# Fitting a minibinder to an archaeal RelE/StbE toxin

How can a small protein cover hydrophobic side chains, satisfy an exposed strand's backbone and accommodate a border of positive charges, all at once? That was the problem posed by this site on a putative archaeal addiction module toxin of the RelE/StbE family.

Target sequence: MAFRPLLPSHFHKQFKKLTKKDAALEQRFGKKIKAICENPEIGEPKSHNLKGLRGDHVDPFVIIYGVFGDFIVFVHVDHHDKAYAAAYEIAKALTEDEGLLATLAKVGVTSEELVAFVKSIGK

Starting 79-residue minibinder: MEKFKRAFLAYAGIDEDDENYIDVSLFLEDENGDAKVKFARIKRKPGEELSDKEIMERALKELGGIEVKHQEYLGVPLQ

Predicted starting complex, target first:
């Protein structure tokens, strides 16, 4: 793959919640996540407070993500009616995910680099 | 036993409720190019530091002994 997936705590919880007892949806989400990592430009670029993020549909859901160096950070997934309204605060909270920080530290990515990425959203 | 072509360590963090557990997200690809996302919660000894390889191996075992041809980590090549 051209990019490596980061599946932080909030995203994995949403993924599990939505795909509980729905193996077909779980497979569709996995397929989309792979497609995004192969070519992140397949998702629609967002604007305004979500500028810098992209969204791609697995109807009726949308997966919201951003490109961060050699990684795709998967921010949120939810029904398209609700996903974008929640996405900004979820993205800003990424810097508080200690497991994400620890994961990135293993590859030499600093907390300051993640903060800069998160600050860039909406600008 | 499920078999996959590749596995990526997509997240590994100490559990917020119990420091003796590591929460792990895996991205798995099969030979057909189909992908699955799996989550494991692995136990460690108090204060034990695990390498990415050890985290991956324990997660694959916890998930039912998943077999993987190539294991990839966030920026650390497979050995």
């Amino acid at each position: 793959m051209a990019f490596r997936p980061l599946l932080p705590s909030h995203f994995h919880k949403q993924f599990k919640k939505l795909t509980k007892k729905d193996a077909a949806l779980e497979q569709r989400f996995g397929k989309k996540i792979k497609a995004i990592c192969e070519n992140p430009e397949i998702g629609e670029p967002k604007s305004h407070n979500l500028k810098g993020l992209r969204g791609d549909h697995v109807d009726p859901f949308v997966i919201i993500y951003g490109v961060f160096g050699d990684f795709i950070v998967f921010v949120h997934v939810d029904h398209h009616d609700k996903a974008y309204a929640a996405a900004y605060e979820i993205a800003k909270a990424l810097t508080e995910d200690e497991g994400l920080l620890a994961t990135l530290a293993k590859v030499g990515v600093t907390s300051e680099e993640l903060v800069a990425f998160v600050k860039s959203i909406g600008k | 036993m499920e078999k996959f072509k590749r596995a990526f360590l997509a997240y590994a963090g100490i559990d917020e409720d119990d420091e003796n557990y590591i929460d792990v997200s895996l991205f798995l690809e099969d030979e057909n190019g189909d992908a699955k996302v799996k989550f494991a919660r692995i136990k460690r000894k108090p204060g034990e530091e695990l390498s990415d390889k050890e985290i991956m191996e324990r997660a694959l075992k916890e998930l039912g002994g998943i077999e993987v041809k190539h294991q990839e980590y966030l920026g650390v090549p497979l050995q």

All structures and binding changes were computed, with nothing measured at the bench. In each trial, a script made substitutions in the parent sequence, meaning the best binder so far.

## 1. Phe27Tyr and Leu74Pro

The calculation favored Phe27Tyr with Leu74Pro. Tyr27 kept the ring's contacts with target Pro5, Ile33 and Lys34, though not Met1. In a binder loop, Pro74 still lay against target Thr103, and its backbone took over from Tyr73 in hydrogen bonding to target Arg4. Proline's rigidity may have steadied the loop, but neither change was tested alone. Both were carried forward.

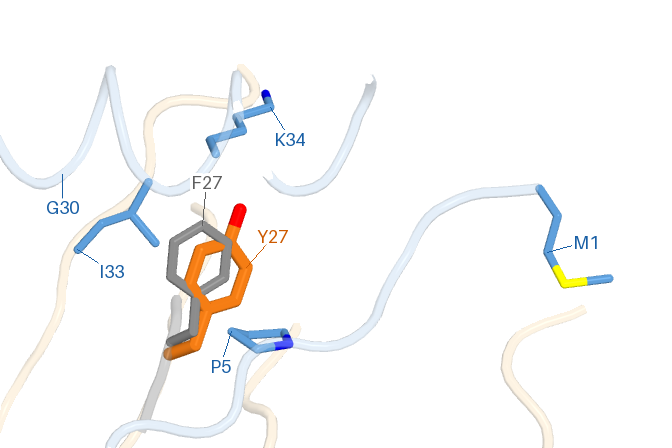
Phe27Tyr, with the old side chain gray, the new one orange, and target residues including Pro5, Ile33 and Lys34 blue. Throughout, dashed lines are the polar contacts of just the one model drawn; the description keeps to bonds found in a majority of the models.

## 2. Asp23Asn and Tyr27Phe

Asp23Asn with Tyr27Phe left the modelled interaction about the same, and the parent stayed. On the binder's second strand, Asn23 gave up a marginal contact with target His12, while Phe27 regained target Met1. The hydroxyl at position 27 therefore seemed dispensable.

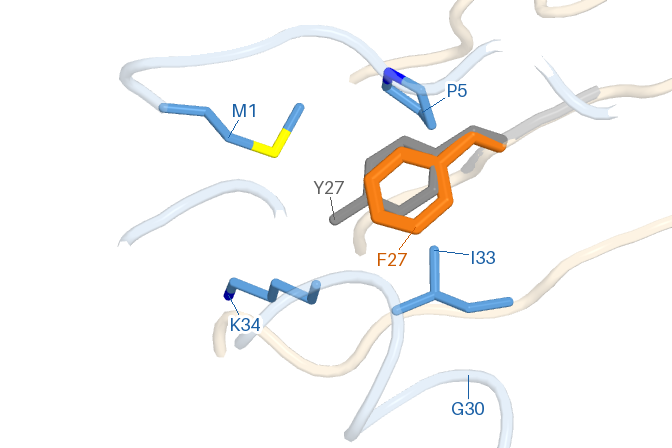
Tyr27Phe beside target Met1, Pro5, Ile33 and Lys34.

## 3. Ala10Tyr, Asp23Glu, Leu26Met and Tyr27Phe

Ala10Tyr, Asp23Glu, Leu26Met and Tyr27Phe were strongly disfavored and were discarded. The binder could not be placed reliably. In the parent, first-strand Ala10 nestled against target Leu7, their backbones hydrogen bonded. A bulky tyrosine may have obstructed that close pairing, although the other changes could have contributed.

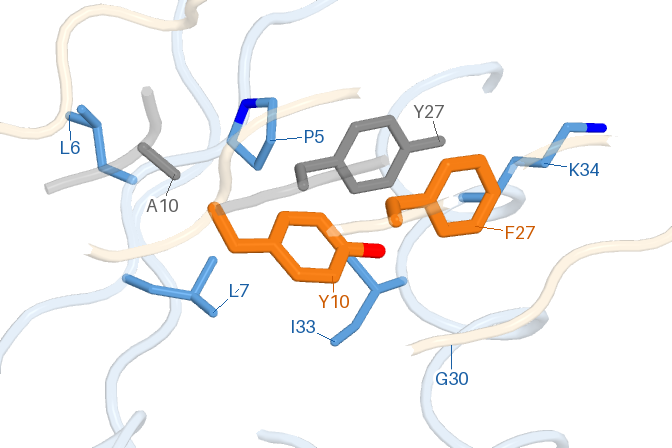
Ala10Tyr and Tyr27Phe near target Pro5, Leu7, Ile33 and Lys34.

## 4. Ala12Arg and Asp52Ala

The modelled interaction became much weaker with Ala12Arg and Asp52Ala, so neither was kept. Ala52 removed the salt bridge from the binder's helix to target Lys106, while Arg12 brought a positive charge near that same lysine. Together they probably exchanged attraction for repulsion.

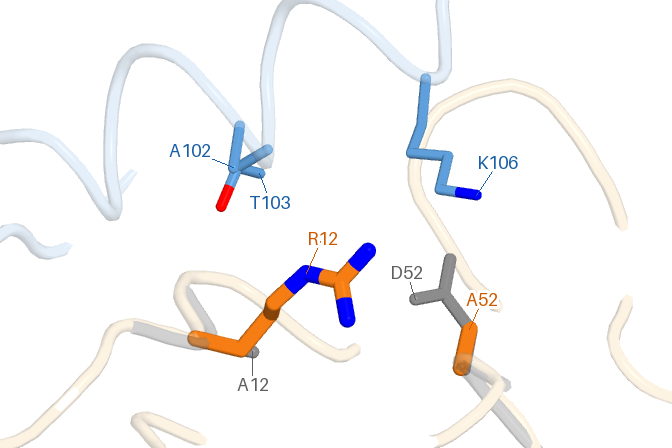
Ala12Arg and Asp52Ala with target Ala102, Thr103 and Lys106.

## 5. Tyr11Phe, Glu16Trp, Ala35Trp and Phe39Lys

Tyr11Phe, Glu16Trp, Ala35Trp and Phe39Lys were far inferior by the score and were dropped. No dependable binding arrangement emerged. The changes removed Tyr11's hydroxyl, hydrogen bonded to target Asp97, and Glu16's charge, paired with target Lys13. They also added bulk beside target Lys34 and replaced the ring resting on target His12, Phe15 and Lys16. Any of these could have mattered.

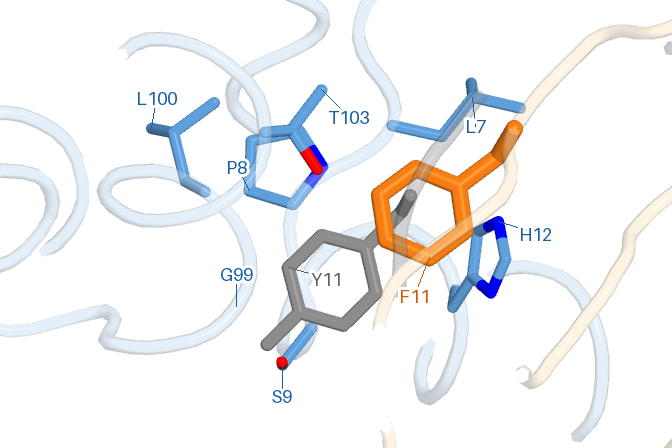
Tyr11Phe among target Leu7, Pro8, Gly99 and Leu100.

## 6. Tyr27Arg and Asp52Leu

Tyr27Arg with Asp52Leu was expected to reduce affinity greatly and was rejected. The binder's placement became uncertain, but the parent suggested reasons. Arginine put a charge where a ring had covered hydrophobic target Pro5 and Ile33, beside positive Lys34. Leucine could not preserve the salt bridge to target Lys106.

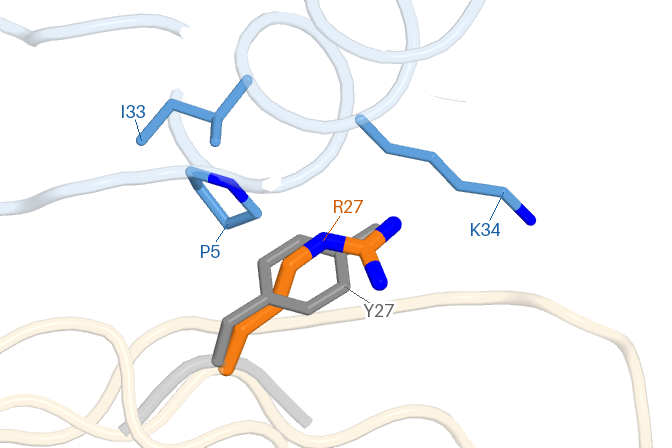
Tyr27Arg, laid onto the earlier design's pose, with target Pro5, Ile33 and Lys34.

## 7. Pro74Lys and Pro77Trp

The calculation heavily disfavored Pro74Lys with Pro77Trp, leaving the parent in place. Neither new residue held a lasting contact, and binder positions 74, 76 and 78 all let go of target Arg4. Removing both prolines plausibly cost the loop the shape that presented its backbone to that arginine.

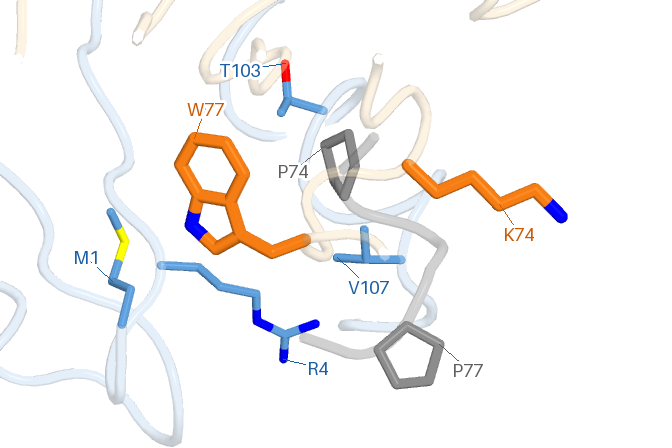
Pro74Lys and Pro77Trp with target Met1, Arg4, Thr103 and Val107.

## 8. Phe8Val, Val37Trp, Pro77Tyr and Leu78Asp

Predicted binding weakened sharply with Phe8Val, Val37Trp, Pro77Tyr and Leu78Asp, and none was retained. On the third strand, Trp37 reached beyond target Leu7 and Phe15 to Glu26 and Ile33. However, the binder shifted, and its Tyr11 lost target Asp97 and Gly99. Val8 and Asp78 also gave up packing against target Arg4. The large indole may have gained local contacts at the expense of the overall fit.

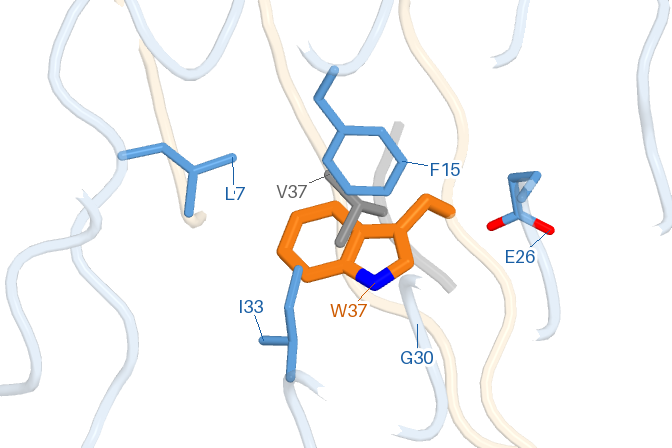
Val37Trp among target Leu7, Phe15, Glu26 and Ile33.

## 9. Tyr11Glu, Gly33Met, Ala35Gly and Leu78Met

Tyr11Glu, Gly33Met, Ala35Gly and Leu78Met proved far inferior by the score and were set aside. Glu11 made new hydrogen bonds to target Ser9 and Leu100, but placed a negative charge near target Asp97. Gly35 lost most of its contact with target Lys34, although Met33 now leaned on that lysine and Met78 still met target Arg4. Repulsion and a more flexible strand may have outweighed the gains.

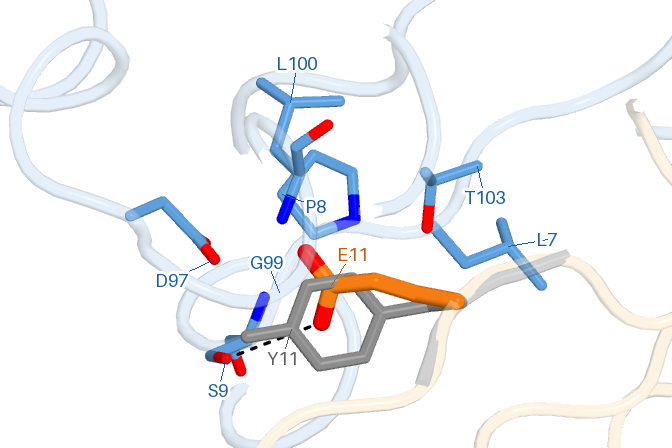
Tyr11Glu near target Ser9, Asp97 and Leu100.

## 10. Tyr11Leu and Gln79Thr

Tyr11Leu with Gln79Thr was expected to reduce affinity, so the parent remained. Leu11 preserved packing against target Leu7, Pro8, Gly99 and Leu100, but lost Ser9 and the hydrogen bond to Asp97. Binder position 79 had no stable contact either way, suggesting that the loss came from giving up tyrosine's reach and polar tip.

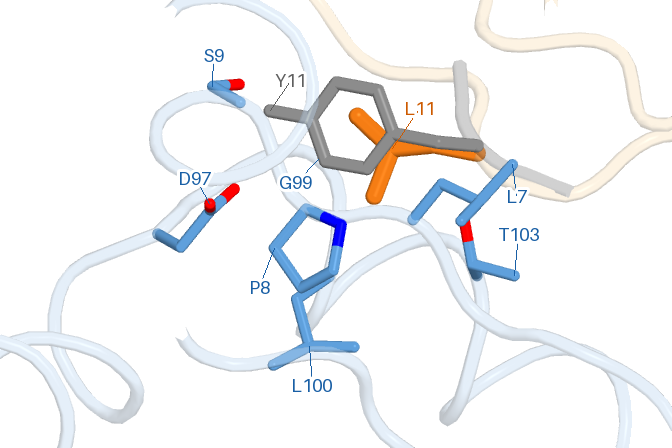
Tyr11Leu with target Leu7, Pro8, Asp97 and Leu100.

## 11. Glu16Pro, Ala35Pro, Ile42Val and Tyr73Ser

The calculation was essentially indifferent to Glu16Pro, Ala35Pro, Ile42Val and Tyr73Ser, which were not adopted. Pro35 extended its packing from target Lys34 to Gly30 and Lys31, while Pro16 lost a loop's salt bridge to target Lys13. These effects may have cancelled. Binder positions 42 and 73 had little or no contact throughout.

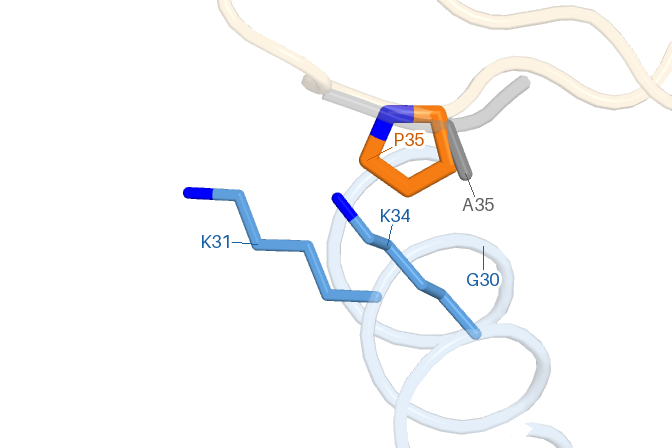
Ala35Pro beside target Gly30, Lys31 and Lys34.

## 12. Gly33Asp, Asp34Glu, Ala35Pro and Gln71Met

With Gly33Asp, Asp34Glu, Ala35Pro and Gln71Met, the modelled interaction got stronger. Pro35 again lay along target Gly30, Lys31 and Lys34, and the longer Glu34 formed a salt bridge with target Lys31. Asp33 kept the backbone hydrogen bond to target Lys34, which also gained a salt bridge from binder Glu29. Met71 had no lasting contact.

An acidic, closely packed third strand plausibly suited this lysine-rich target helix, though no single substitution could be credited. All four entered the parent sequence.

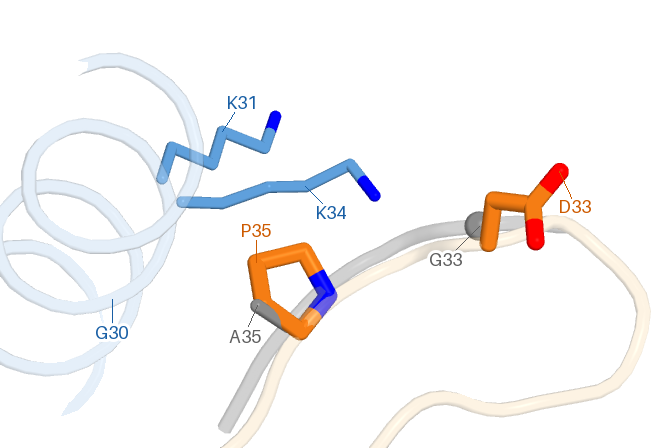
Ala35Pro and Gly33Asp with target Gly30, Lys31 and Lys34.

## 13. Glu29Gln, Glu34Asp, Pro35Gln and Phe39Tyr

Glu29Gln, Glu34Asp, Pro35Gln and Phe39Tyr were strongly disfavored against the new parent and were discarded. The predicted complex was too uncertain to interpret. The changes neutralized the acid paired with target Lys34, shortened the one paired with Lys31 and removed the neighboring proline. They also added a hydroxyl near target Phe15, where it might have been costly to bury.

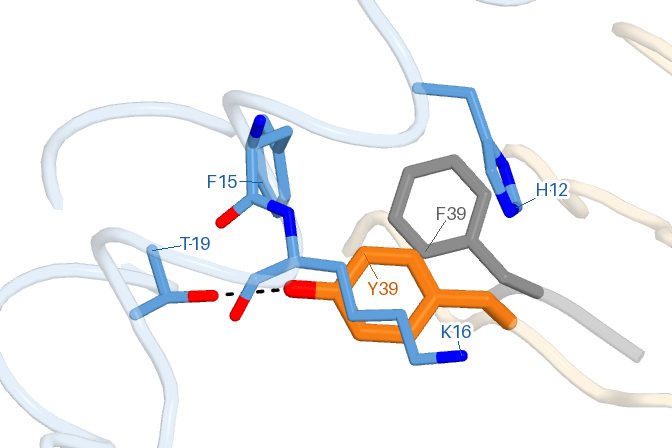
Phe39Tyr near target His12, Phe15, Lys16 and Thr19.

## 14. Pro35Asp, Phe39Ser, Pro74Tyr and Leu78Glu

A large drop in affinity was expected from Pro35Asp, Phe39Ser, Pro74Tyr and Leu78Glu, so the parent stood. No trustworthy placement was found. All four original side chains had supplied nonpolar packing, against target residues including Gly30, Phe15, Thr103 and Arg4 respectively. Disturbing so much of the interface probably left too little support.

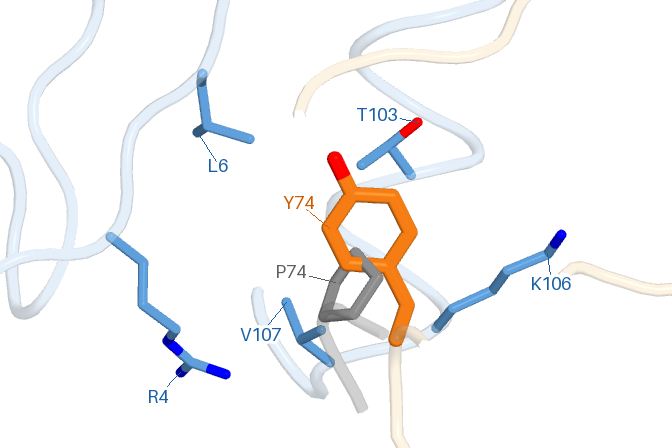
Pro74Tyr with target Arg4, Leu6, Thr103 and Val107.

## 15. Arg6Tyr and Val76Gly

Arg6Tyr with Val76Gly was roughly level by the score and was not kept. First-strand Tyr6 only grazed target Met1. Gly76 lost a backbone hydrogen bond to target Arg4, but binder Glu72 gained a salt bridge to that arginine, perhaps compensating.

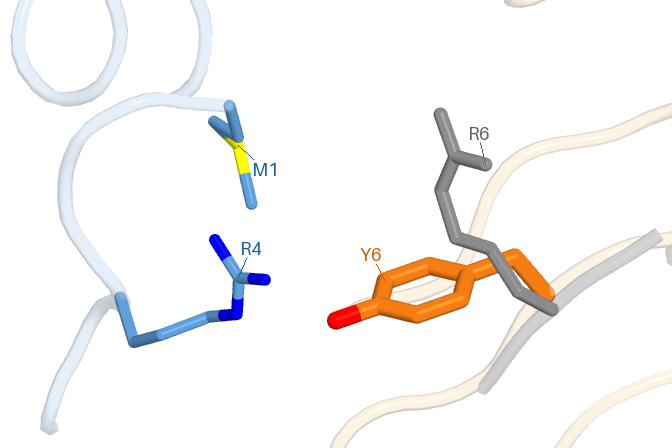
Arg6Tyr beside target Met1 and Arg4.

## 16. Asp52Glu and Val76Tyr

Asp52Glu and Val76Tyr weakened the modelled interaction and were rejected. Glu52 kept its charge but lost the salt bridge to target Lys106. Tyr76 left target Arg4 for Leu6, Pro8, Gly99 and Leu100, and hydrogen bonded to Asp97. Meanwhile, binder Tyr11 lost packing against target Asp97 and Gly99, suggesting that the tyrosines competed for one patch.

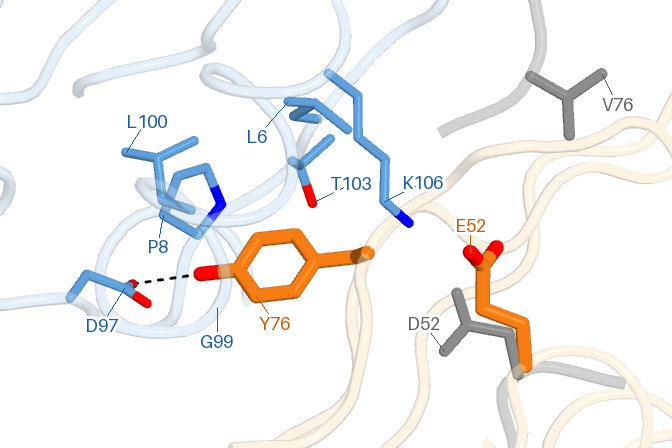
Val76Tyr and Asp52Glu, with the old binder laid onto the new pose, near target Pro8, Asp97 and Lys106.

## 17. Arg6Tyr and Leu60Phe

Expected affinity hardly moved with Arg6Tyr and Leu60Phe, and the parent was retained. Tyr6 brushed target Met1 and Arg4, while Phe60 in the binder's helix made no persistent contact. Binder Glu72 gained a salt bridge to target Arg4, possibly offsetting the loss of Pro74's hydrogen bond there and Asp52's packing against target Lys106.

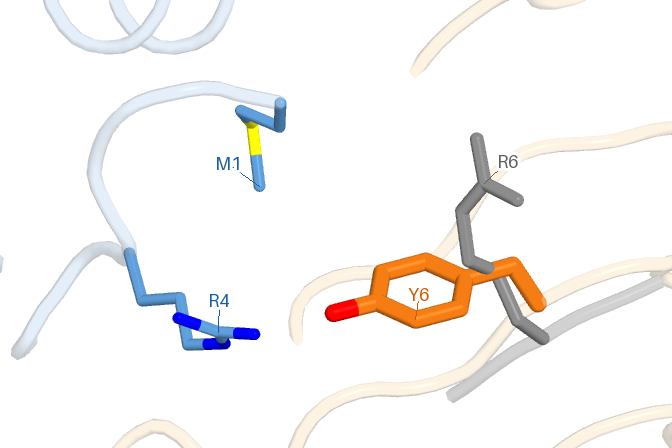
Arg6Tyr with target Met1 and Arg4.

## What this target wants from a binder

The best design came from trial 12 and was far superior to the start by the score. It carried Phe27Tyr, Gly33Asp, Asp34Glu, Ala35Pro, Gln71Met and Leu74Pro, and its interface was predicted with confidence.

Final sequence: MEKFKRAFLAYAGIDEDDENYIDVSLYLEDENDEPKVKFARIKRKPGEELSDKEIMERALKELGGIEVKHMEYPGVPLQ

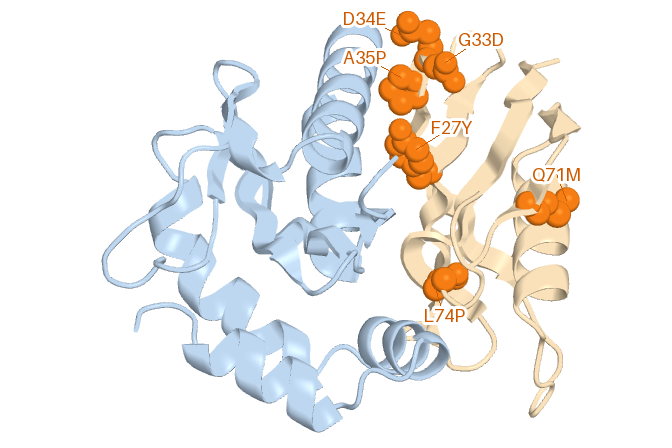
The final complex, with the target pale blue, the binder pale orange and side chains that differ from the start as orange spheres.

The predictions favored a close-fitting center: small Ala10 pairing its backbone with target Leu7, and Tyr11 combining hydrophobic packing with a hydrogen bond to target Asp97. Around it, they favored tyrosine or phenylalanine at binder position 27, with compact Val37 and aromatic Phe39 against target Phe15.

At the border, the preferred design matched binder Glu16, Glu29, Glu34 and Asp52 to target Lys13, Lys34, Lys31 and Lys106 respectively. Binder Pro35 lay against a target helix, and the Pro74 loop offered its backbone to target Arg4.

The calculation disfavored variants that put like charges near target Asp97 or Lys106, added bulk at binder positions 10 or 37, or replaced binder Tyr11, Phe39, Asp52 or Pro74. Because substitutions always came in groups, these individual preferences remain inferences. Extra contacts alone were not enough, especially when existing ones were lost along the way.